Designing a minibinder for a CheX-like protein

The starting design is a 64-residue minibinder that rests its first strand and first helix against its target, a chemotaxis phosphatase CheX-like domain-containing protein from Eubacteriales.

Target sequence: MNNKYINGFIQAIATVFESFSGRRINCRQVNCISKNNCANDILVMIGLIGDVNGSFYMSMNAEIGQQLASELLGGIEINEVDELVASAVSELCNMIIGNACSAISSDSVHVDITPPTVMLGEQAEYNDENTFYNIPVELEQLGIIDFDLNLKTA

Starting binder: MKKVKLYIPYKSLKELILAIEHFLKEFYGTSDISLFTIEVKEYYIYVPPKDPSLYEDVKIRPKN

Folding the sequences together gives this model.
């Protein structure tokens, strides 16, 4: 896997959270794992198609998802993980992937994305043939969001 | 029989199919939609401060 894409994703994550909520991020390590079983309450997945292929995942616990949804929706109270939370986290994930893909794309590199797919609550296990870069990101005063990447050059 | 509930904001049928195929490949090892029963519901979700998104509540389960 090409590490130059990882730094682009980390920078995109930082840019979006600083712009969206003024939160700074801290990423201390990047892990390489051969299997990803998500234990978090919320999982967002985006597929990448083109000269770079693969998957981008964002996962978080319910409390973090509710807080982010509340902030996106103007501070309304969010009491459960529902369609409003799904809408909020998918928009956030779209902003991150859009930023990251702008950094990856060039005259000779073209990448399309799928719409986000959000799973709330019970989640299926990933296909265990995949190898992922796991990026745990600590957001200032909120907690940790896990990002997982499986990217290949076509 | 276990159902997986997905929320997918899409702008076209092509986008929805791409998202479903990608999910099936990642979680079931196949992008063949015909192996699954798929129920699609439509949502309209207002998402301030950005433009509203259209979301579909998609339920997927193996046919067997």
């Amino acid at each position: 896997m090409n590490n130059k894409y990882i730094n682009g994703f980390i920078q995109a994550i930082a840019t979006v959270f600083e712009s969206f909520s003024g939160r700074r991020i801290n990423c201390r390590q990047v892990n390489c794992i051969s299997k990803n079983n998500c234990a978090n309450d919320i999982l967002v997945m985006i597929g990448l198609i083109g000269d770079v292929n693969g998957s981008f995942y964002m996962s978080m616990n319910a409390e973090i998802g509710q807080q982010l949804a509340s902030e996106l929706l103007g501070g309304i109270e969010i009491n459960e993980v529902d369609e409003l939370v799904a809408s909020a986290v998918s928009e956030l994930c779209n902003m991150i992937i859009g930023n990251a893909c702008s950094a990856i794309s060039s005259d000779s590199v073209h990448v399309d994305i799928t719409p986000p797919t959000v799973m709330l609550g019970e989640q299926a296990e990933y296909n265990d043939e995949n190898t992922f870069y796991n990026i745990p990101v600590e957001l200032e005063q909120l907690g940790i969001i896990d990002f997982d990447l499986n990217l290949k050059t076509a | 029989m276990k159902k997986v509930k997905l929320y997918i904001p899409y702008k076209s049928l092509k986008e929805l199919i791409l998202a479903i195929e990608h999910f099936l490949k990642e979680f079931y090892g196949t992008s063949d939609i015909s192996l699954f029963t798929i129920e699609v519901k439509e949502y309209y979700i207002y998402v301030p401060p950005k433009d509203p998104s259209l979301y579909e509540d998609v339920k997927i389960r193996p046919k067997n």

The binder's first strand pairs backbones with the target at target Val118, placing binder Leu6, Tyr7 and Ile8 at the interface. From the helix, binder His22, Phe23, Glu26 and Phe27 meet the sheet around target Met45. All complexes here are computed models, so the binding outcomes are predictions, not measurements. Each variant mutates the best binder so far, called the current lead.

Variant 1. What does Leu6Tyr + Pro9Ile + Glu26Ala do to the starting design? Result: The variant is expected to be a weaker binder. Originally, Leu6 lies against target Thr117 and Met119, Pro9 meets target Pro116, and Glu26 hydrogen-bonds to target Ser55 and Tyr57. The variant cannot be placed reliably. Added bulk, a looser loop or lost side-chain hydrogen bonds could each be responsible.

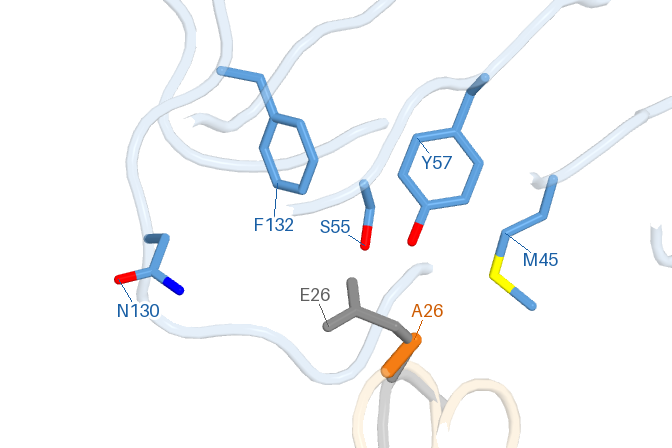
Glu26Ala is shown with the old side chain in gray, the new one in orange, and target Met45, Ser55, Tyr57, Asn130 and Phe132 in blue. Here and below, any dashes link polar atoms that lie close in one sampled model; the text counts only contacts that most of the models share.

Variant 2. What happens when Tyr10Phe removes a hydroxyl from the loop after the first strand? Result: This is expected to be a stronger binder, and it becomes the current lead. Either ring only grazes target Pro115, while binder Pro52 gains contact with target Leu84. A less polar ring may settle the loop better, though its own contacts do not explain the gain.

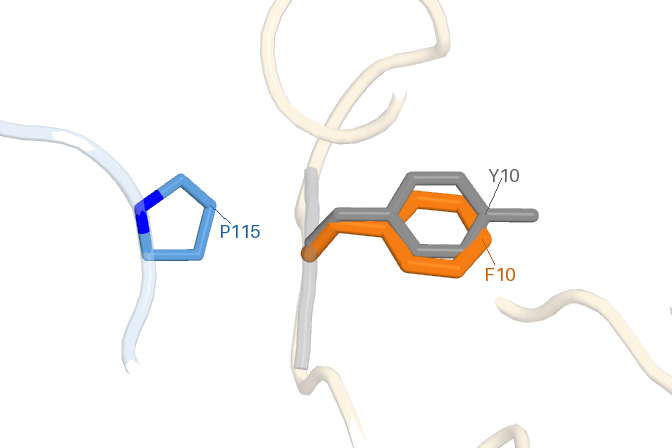
Tyr10Phe is shown beside target Pro115.

Variant 3. How does Ser34Glu + Ile60Val, in a loop and the fourth strand, fare? Result: A weaker binder is expected. Neither position holds a contact with the target before or after. Elsewhere, binder Val4 gains target Met119, but binder Ile8 leaves target Pro115, and binder His22 and Gly29 lose hydrogen bonds. The effect appears indirect.

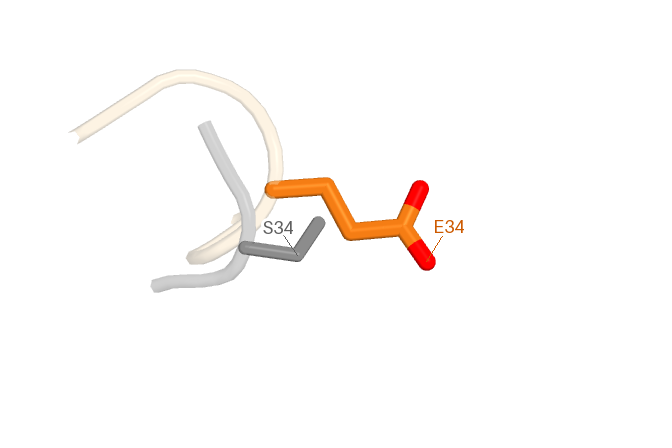
Ser34Glu is shown with no target residue near enough to draw.

Variant 4. Does removing the hydroxyl in the second helix with Tyr55Phe matter? Result: The mutant is expected to be a weaker binder. Tyr55 touches and hydrogen-bonds to target Ser87, whereas phenylalanine cannot make that bond and keeps no lasting contact. The binder shifts, which suggests that the hydroxyl helps hold this lead in position.

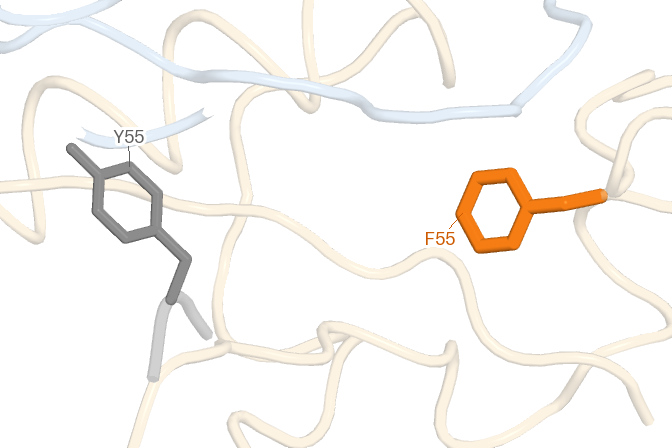
Tyr55Phe is shown with the old binder overlaid on the new pose and no target residue within drawing range.

Variant 5. What follows from Lys2Leu, near the binder's amino terminus? Result: It is expected to make a weaker binder. Neither side chain engages the target steadily, yet the binder moves, losing the hydrogen bond from its Gly29 backbone to target Asn127 and its Pro52 contact with target Leu84. A greasy residue may suit this loop poorly.

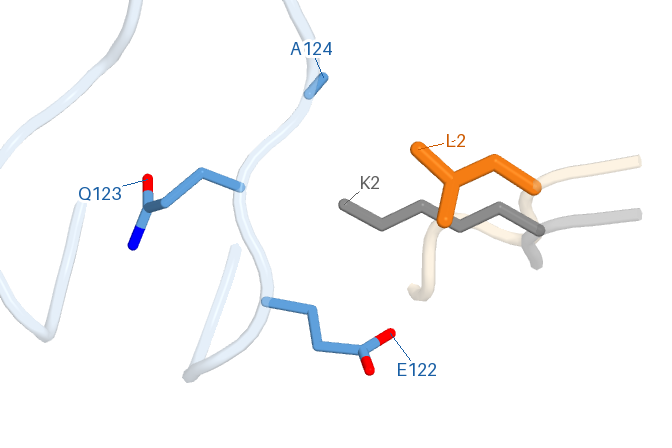
Lys2Leu appears with target Glu122, Gln123 and Ala124.

Variant 6. How does Lys14Glu + Tyr44Leu + Asp57Asn, spanning the first helix, third strand and a loop, compare? Result: The combination is expected to be a weaker binder. None of the old residues has a stable target contact, and among the new ones only Leu44 brushes target Ser87. As the pose changes, binder Tyr55 stops resting on that serine and binder Pro52 leaves target Leu84. No single mutation can be blamed.

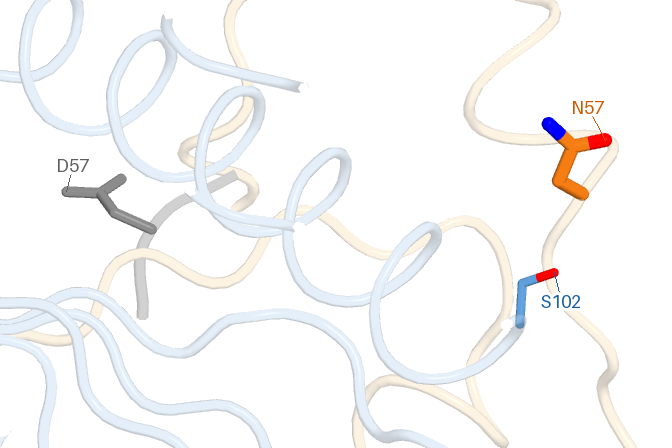
Asp57Asn appears with target Ser102, with the old binder superposed on the new pose.

Variant 7. What about Tyr55Met + Ile60Val? Result: The expectation is a weaker binder. Like phenylalanine, methionine gives up Tyr55's hydrogen bond and packing with target Ser87, and the binder shifts. This fits a role for the hydroxyl, although Val60, still off the interface, may contribute.

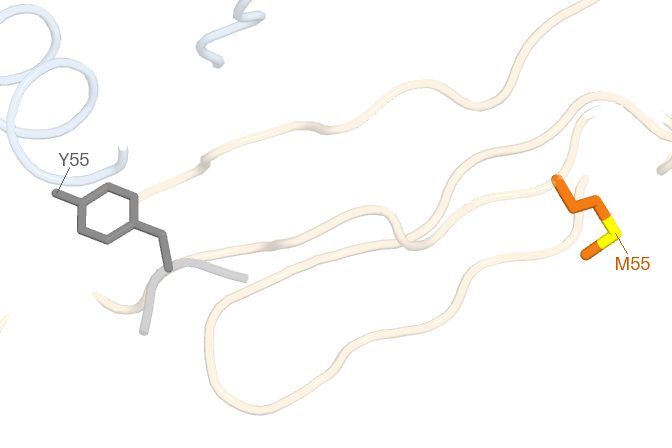
Tyr55Met is shown with the old binder laid over the new pose and no target residue close enough to include.

Variant 8. What comes of shrinking three side chains with Tyr44Leu + Val58Ala + Ile60Val? Result: This variant is expected to be a weaker binder. None of these positions steadily touches the target in either form, but the binder repositions and its Ile8, Gly29 and Pro52 lose contacts. Smaller side chains may alter the packing that supports its fold.

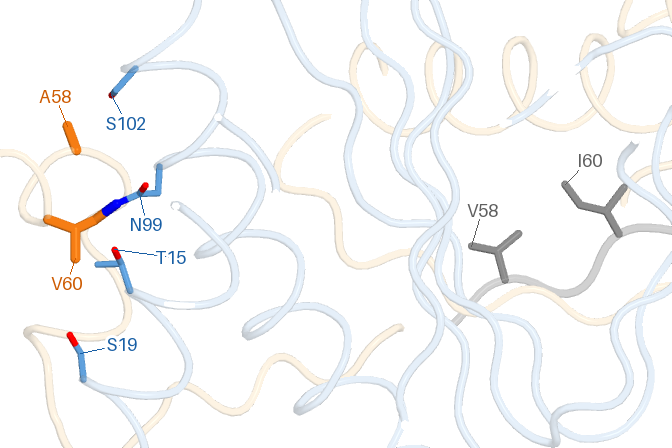
Ile60Val and Val58Ala appear with target Thr15, Ser19, Asn99 and Ser102, with the old binder overlaid on the new pose.

Variant 9. How do two earlier mutations behave when paired as Lys2Leu + Tyr44Leu? Result: Together they are expected to give a much weaker binder. Neither original residue has a persistent target contact, and the variant has no dependable pose, so contacts leave the large drop unexplained.

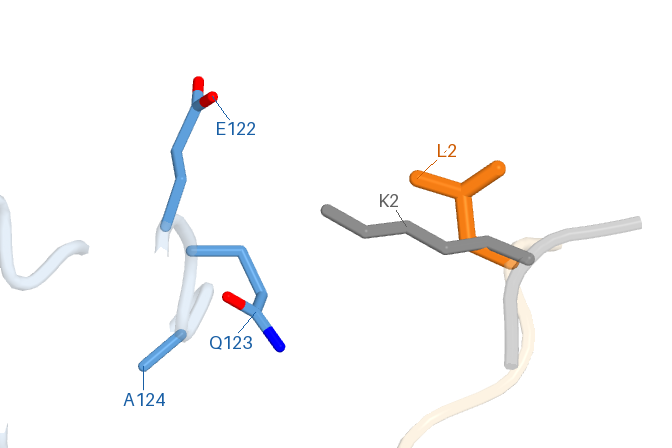
Lys2Leu is shown near target Glu122, Gln123 and Ala124.

Variant 10. What is the effect of Lys3Tyr + Gly29Gln, both in loops? Result: The design is expected to be a weaker binder. Position 3 stays off the interface. The Gly29 backbone hydrogen-bonds to target Asn127, whereas glutamine merely skims target Asn127 and Asp128. Binder Asp57 also comes close to the like-charged target Glu83. Losing glycine's backbone freedom and adding repulsion are both plausible costs.

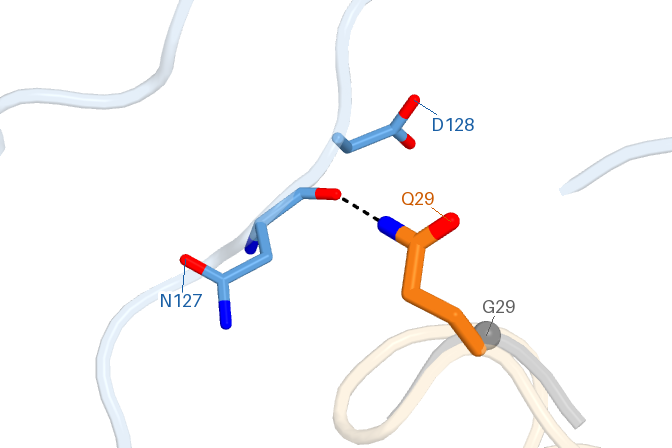
Gly29Gln is shown with target Asn127 and Asp128.

Variant 11. Where does Tyr44Leu + Pro48Thr + Asp57Asn, in the third strand and a loop, take the design? Result: It is expected to be a stronger binder, and all three mutations join Tyr10Phe in the current lead. Previously off the interface, positions 44 and 57 now lightly touch target Leu120 and Asn127 respectively, while position 48 stays clear. The binder shifts: its Lys2 forms a salt bridge with target Glu122, and its Tyr7 trades packing on target Glu83 and Leu120 for target Ser87 and Val118. Replacing proline may relax the strand, but variant 6 also carries Lys14Glu, so that comparison does not isolate Pro48Thr.

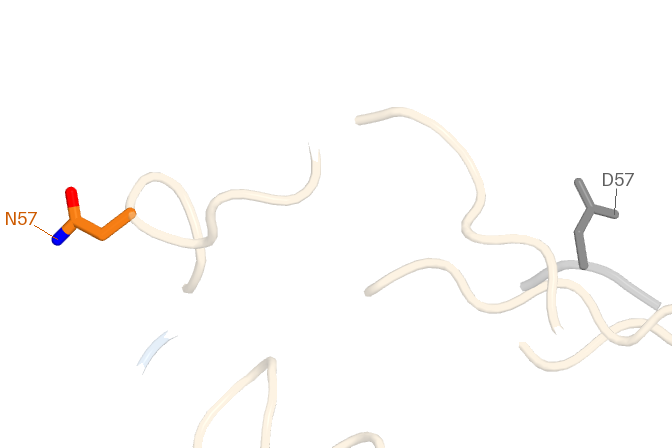
Asp57Asn is shown with the old binder superposed on the new pose and no target residue in drawing range.

Variant 12. How does the first helix respond to Phe27Gln? Result: A much weaker binder is expected. Phe27 nestles among target Met45, Met119, Ala124 and Tyr126, and glutamine retains only the alanine contact. A polar amide is probably a poor match for this largely nonpolar patch.

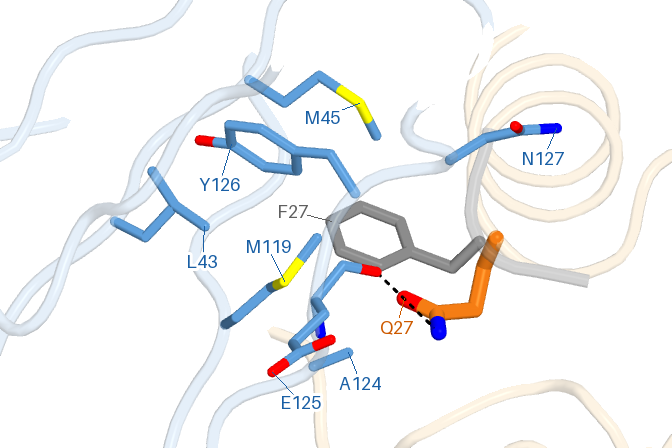
Phe27Gln appears among target Leu43, Met45, Met119, Ala124, Glu125, Tyr126 and Asn127.

Variant 13. What does Leu6Tyr do on its own? Result: It is expected to produce a much weaker binder. Leucine fits against target Thr117 and Met119, while the tyrosine variant has no trustworthy placement. The larger ring may crowd the paired strands.

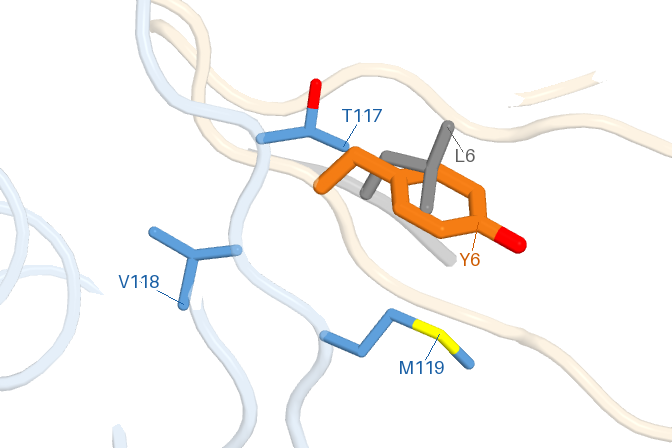
Leu6Tyr is shown with target Thr117, Val118 and Met119.

Variant 14. Does Leu13Glu + Asp51Ser, in the first helix and a loop, change anything? Result: The pair is expected to make a stronger binder, and both mutations enter the current lead. Neither site contacts the target steadily before or after, though binder Lys5 now leans on target Leu120. Glutamate might suit the helix surface better than leucine, but the two effects cannot be separated.

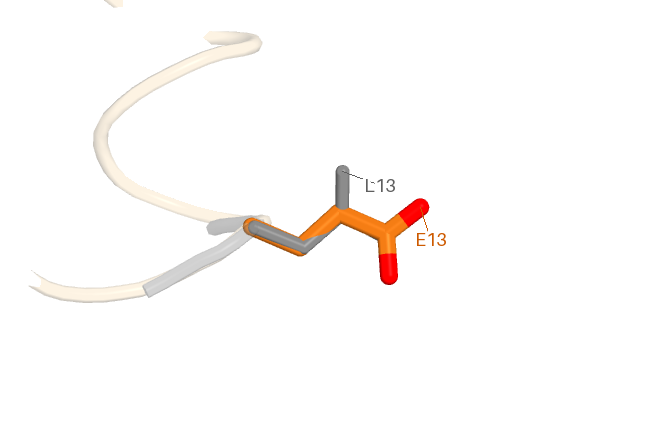
Leu13Glu is shown with no target residue close enough to draw.

Variant 15. What happens with Lys5Arg + Leu6Ser in the first strand? Result: This is expected to be a much weaker binder. In the lead, Lys5 shares a backbone hydrogen bond with target Leu120, and Leu6 covers target Thr117 and Met119. No reliable pose emerges for the variant. Arginine could in principle keep the backbone bond, so the small, polar serine is the likelier cause, though it is not tested alone.

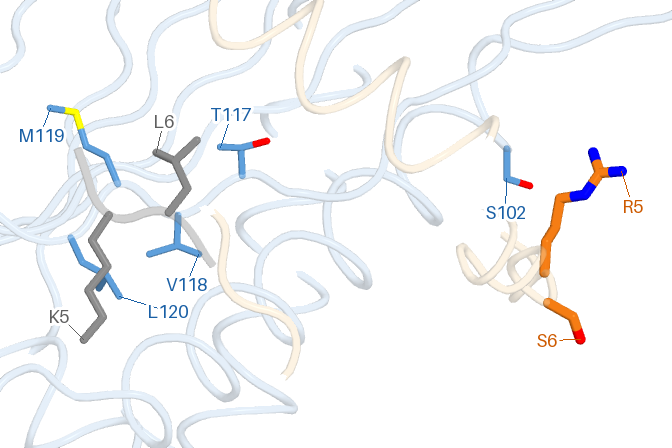
Lys5Arg + Leu6Ser is laid onto the earlier design's pose, with target Ser102, Thr117, Val118, Met119 and Leu120.

Variant 16. How does Ile45Val + Glu56Lys, trimming the third strand and reversing a charge in the second helix, fare? Result: It is expected to bind about as well as the current lead, which is kept. Both positions lack lasting target contacts in either form, which may explain the tolerance.

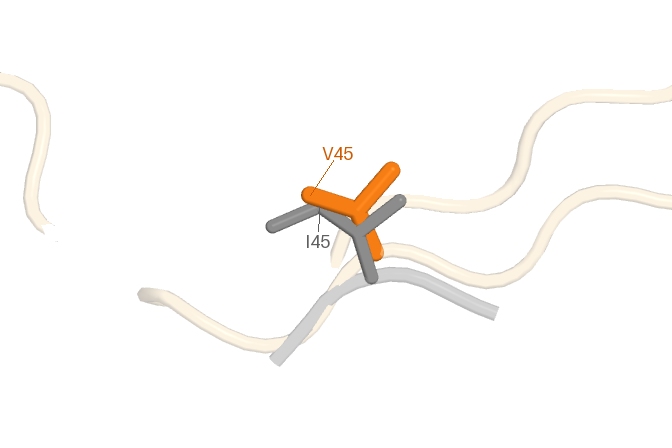
Ile45Val is shown without any target residue near enough to include.

Variant 17. What does Phe27Leu do in the first helix? Result: Predicted binding is about unchanged, and the lead keeps phenylalanine. Leucine only brushes target Met45 and Ala124, where the ring sits against both as well as target Met119 and Tyr126. Set beside Phe27Gln, this suggests that nonpolar character matters more here than the extent of contact.

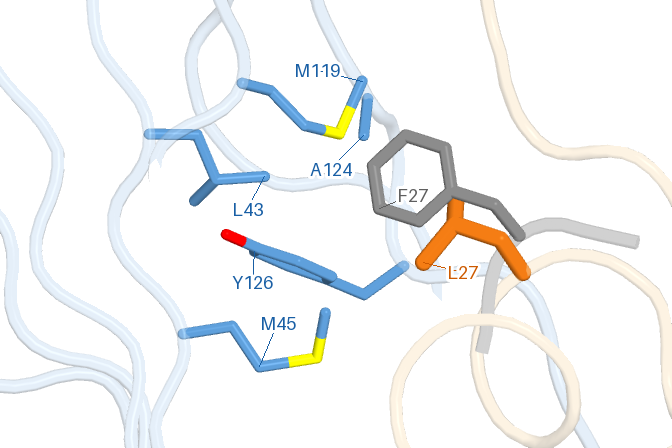
Phe27Leu appears with target Leu43, Met45, Met119, Ala124 and Tyr126.

The best design is variant 14, carrying Tyr10Phe + Leu13Glu + Tyr44Leu + Pro48Thr + Asp51Ser + Asp57Asn. It is expected to be a much stronger binder than the starting design, and its interface is modeled with confidence.

Final binder: MKKVKLYIPFKSEKELILAIEHFLKEFYGTSDISLFTIEVKEYLIYVTPKSPSLYENVKIRPKN

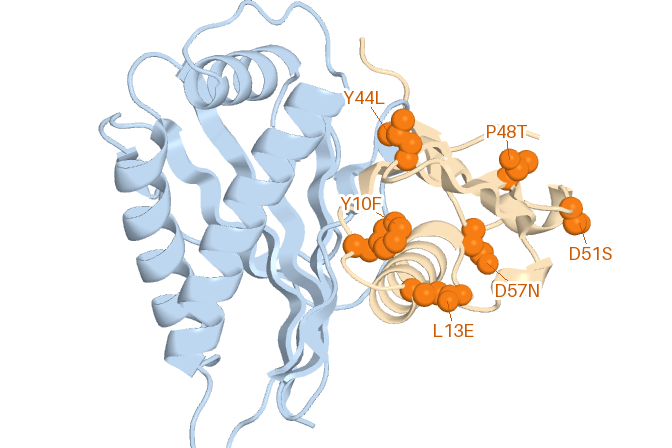
The final complex shows the target in pale blue and the binder in pale orange, with side chains that differ from the start as orange spheres.

For this target, the predictions favor a strand that pairs through binder Lys5 and Tyr7 with the backbone of target Leu120 and Val118. Leucine suits binder position 6, while binder Ile8 and Pro9 cover target Pro115 and Pro116. On the binder's helix, Phe23 and a nonpolar residue at 27, phenylalanine or leucine, face the patch around target Met45, while binder His22 and Glu26 hydrogen-bond to target Ser55 and Tyr57. Binder Lys2, Arg61 and Lys63 add salt bridges to target Glu122, Glu125 and Asp41 respectively, though many of these contacts are not tested individually.

The predicted gains come from mutations outside this core. The models disfavor tyrosine, and probably serine, at binder position 6 and glutamine at 27. In an earlier lead, they also disfavor leucine at position 2 and removal of the Tyr55 hydroxyl.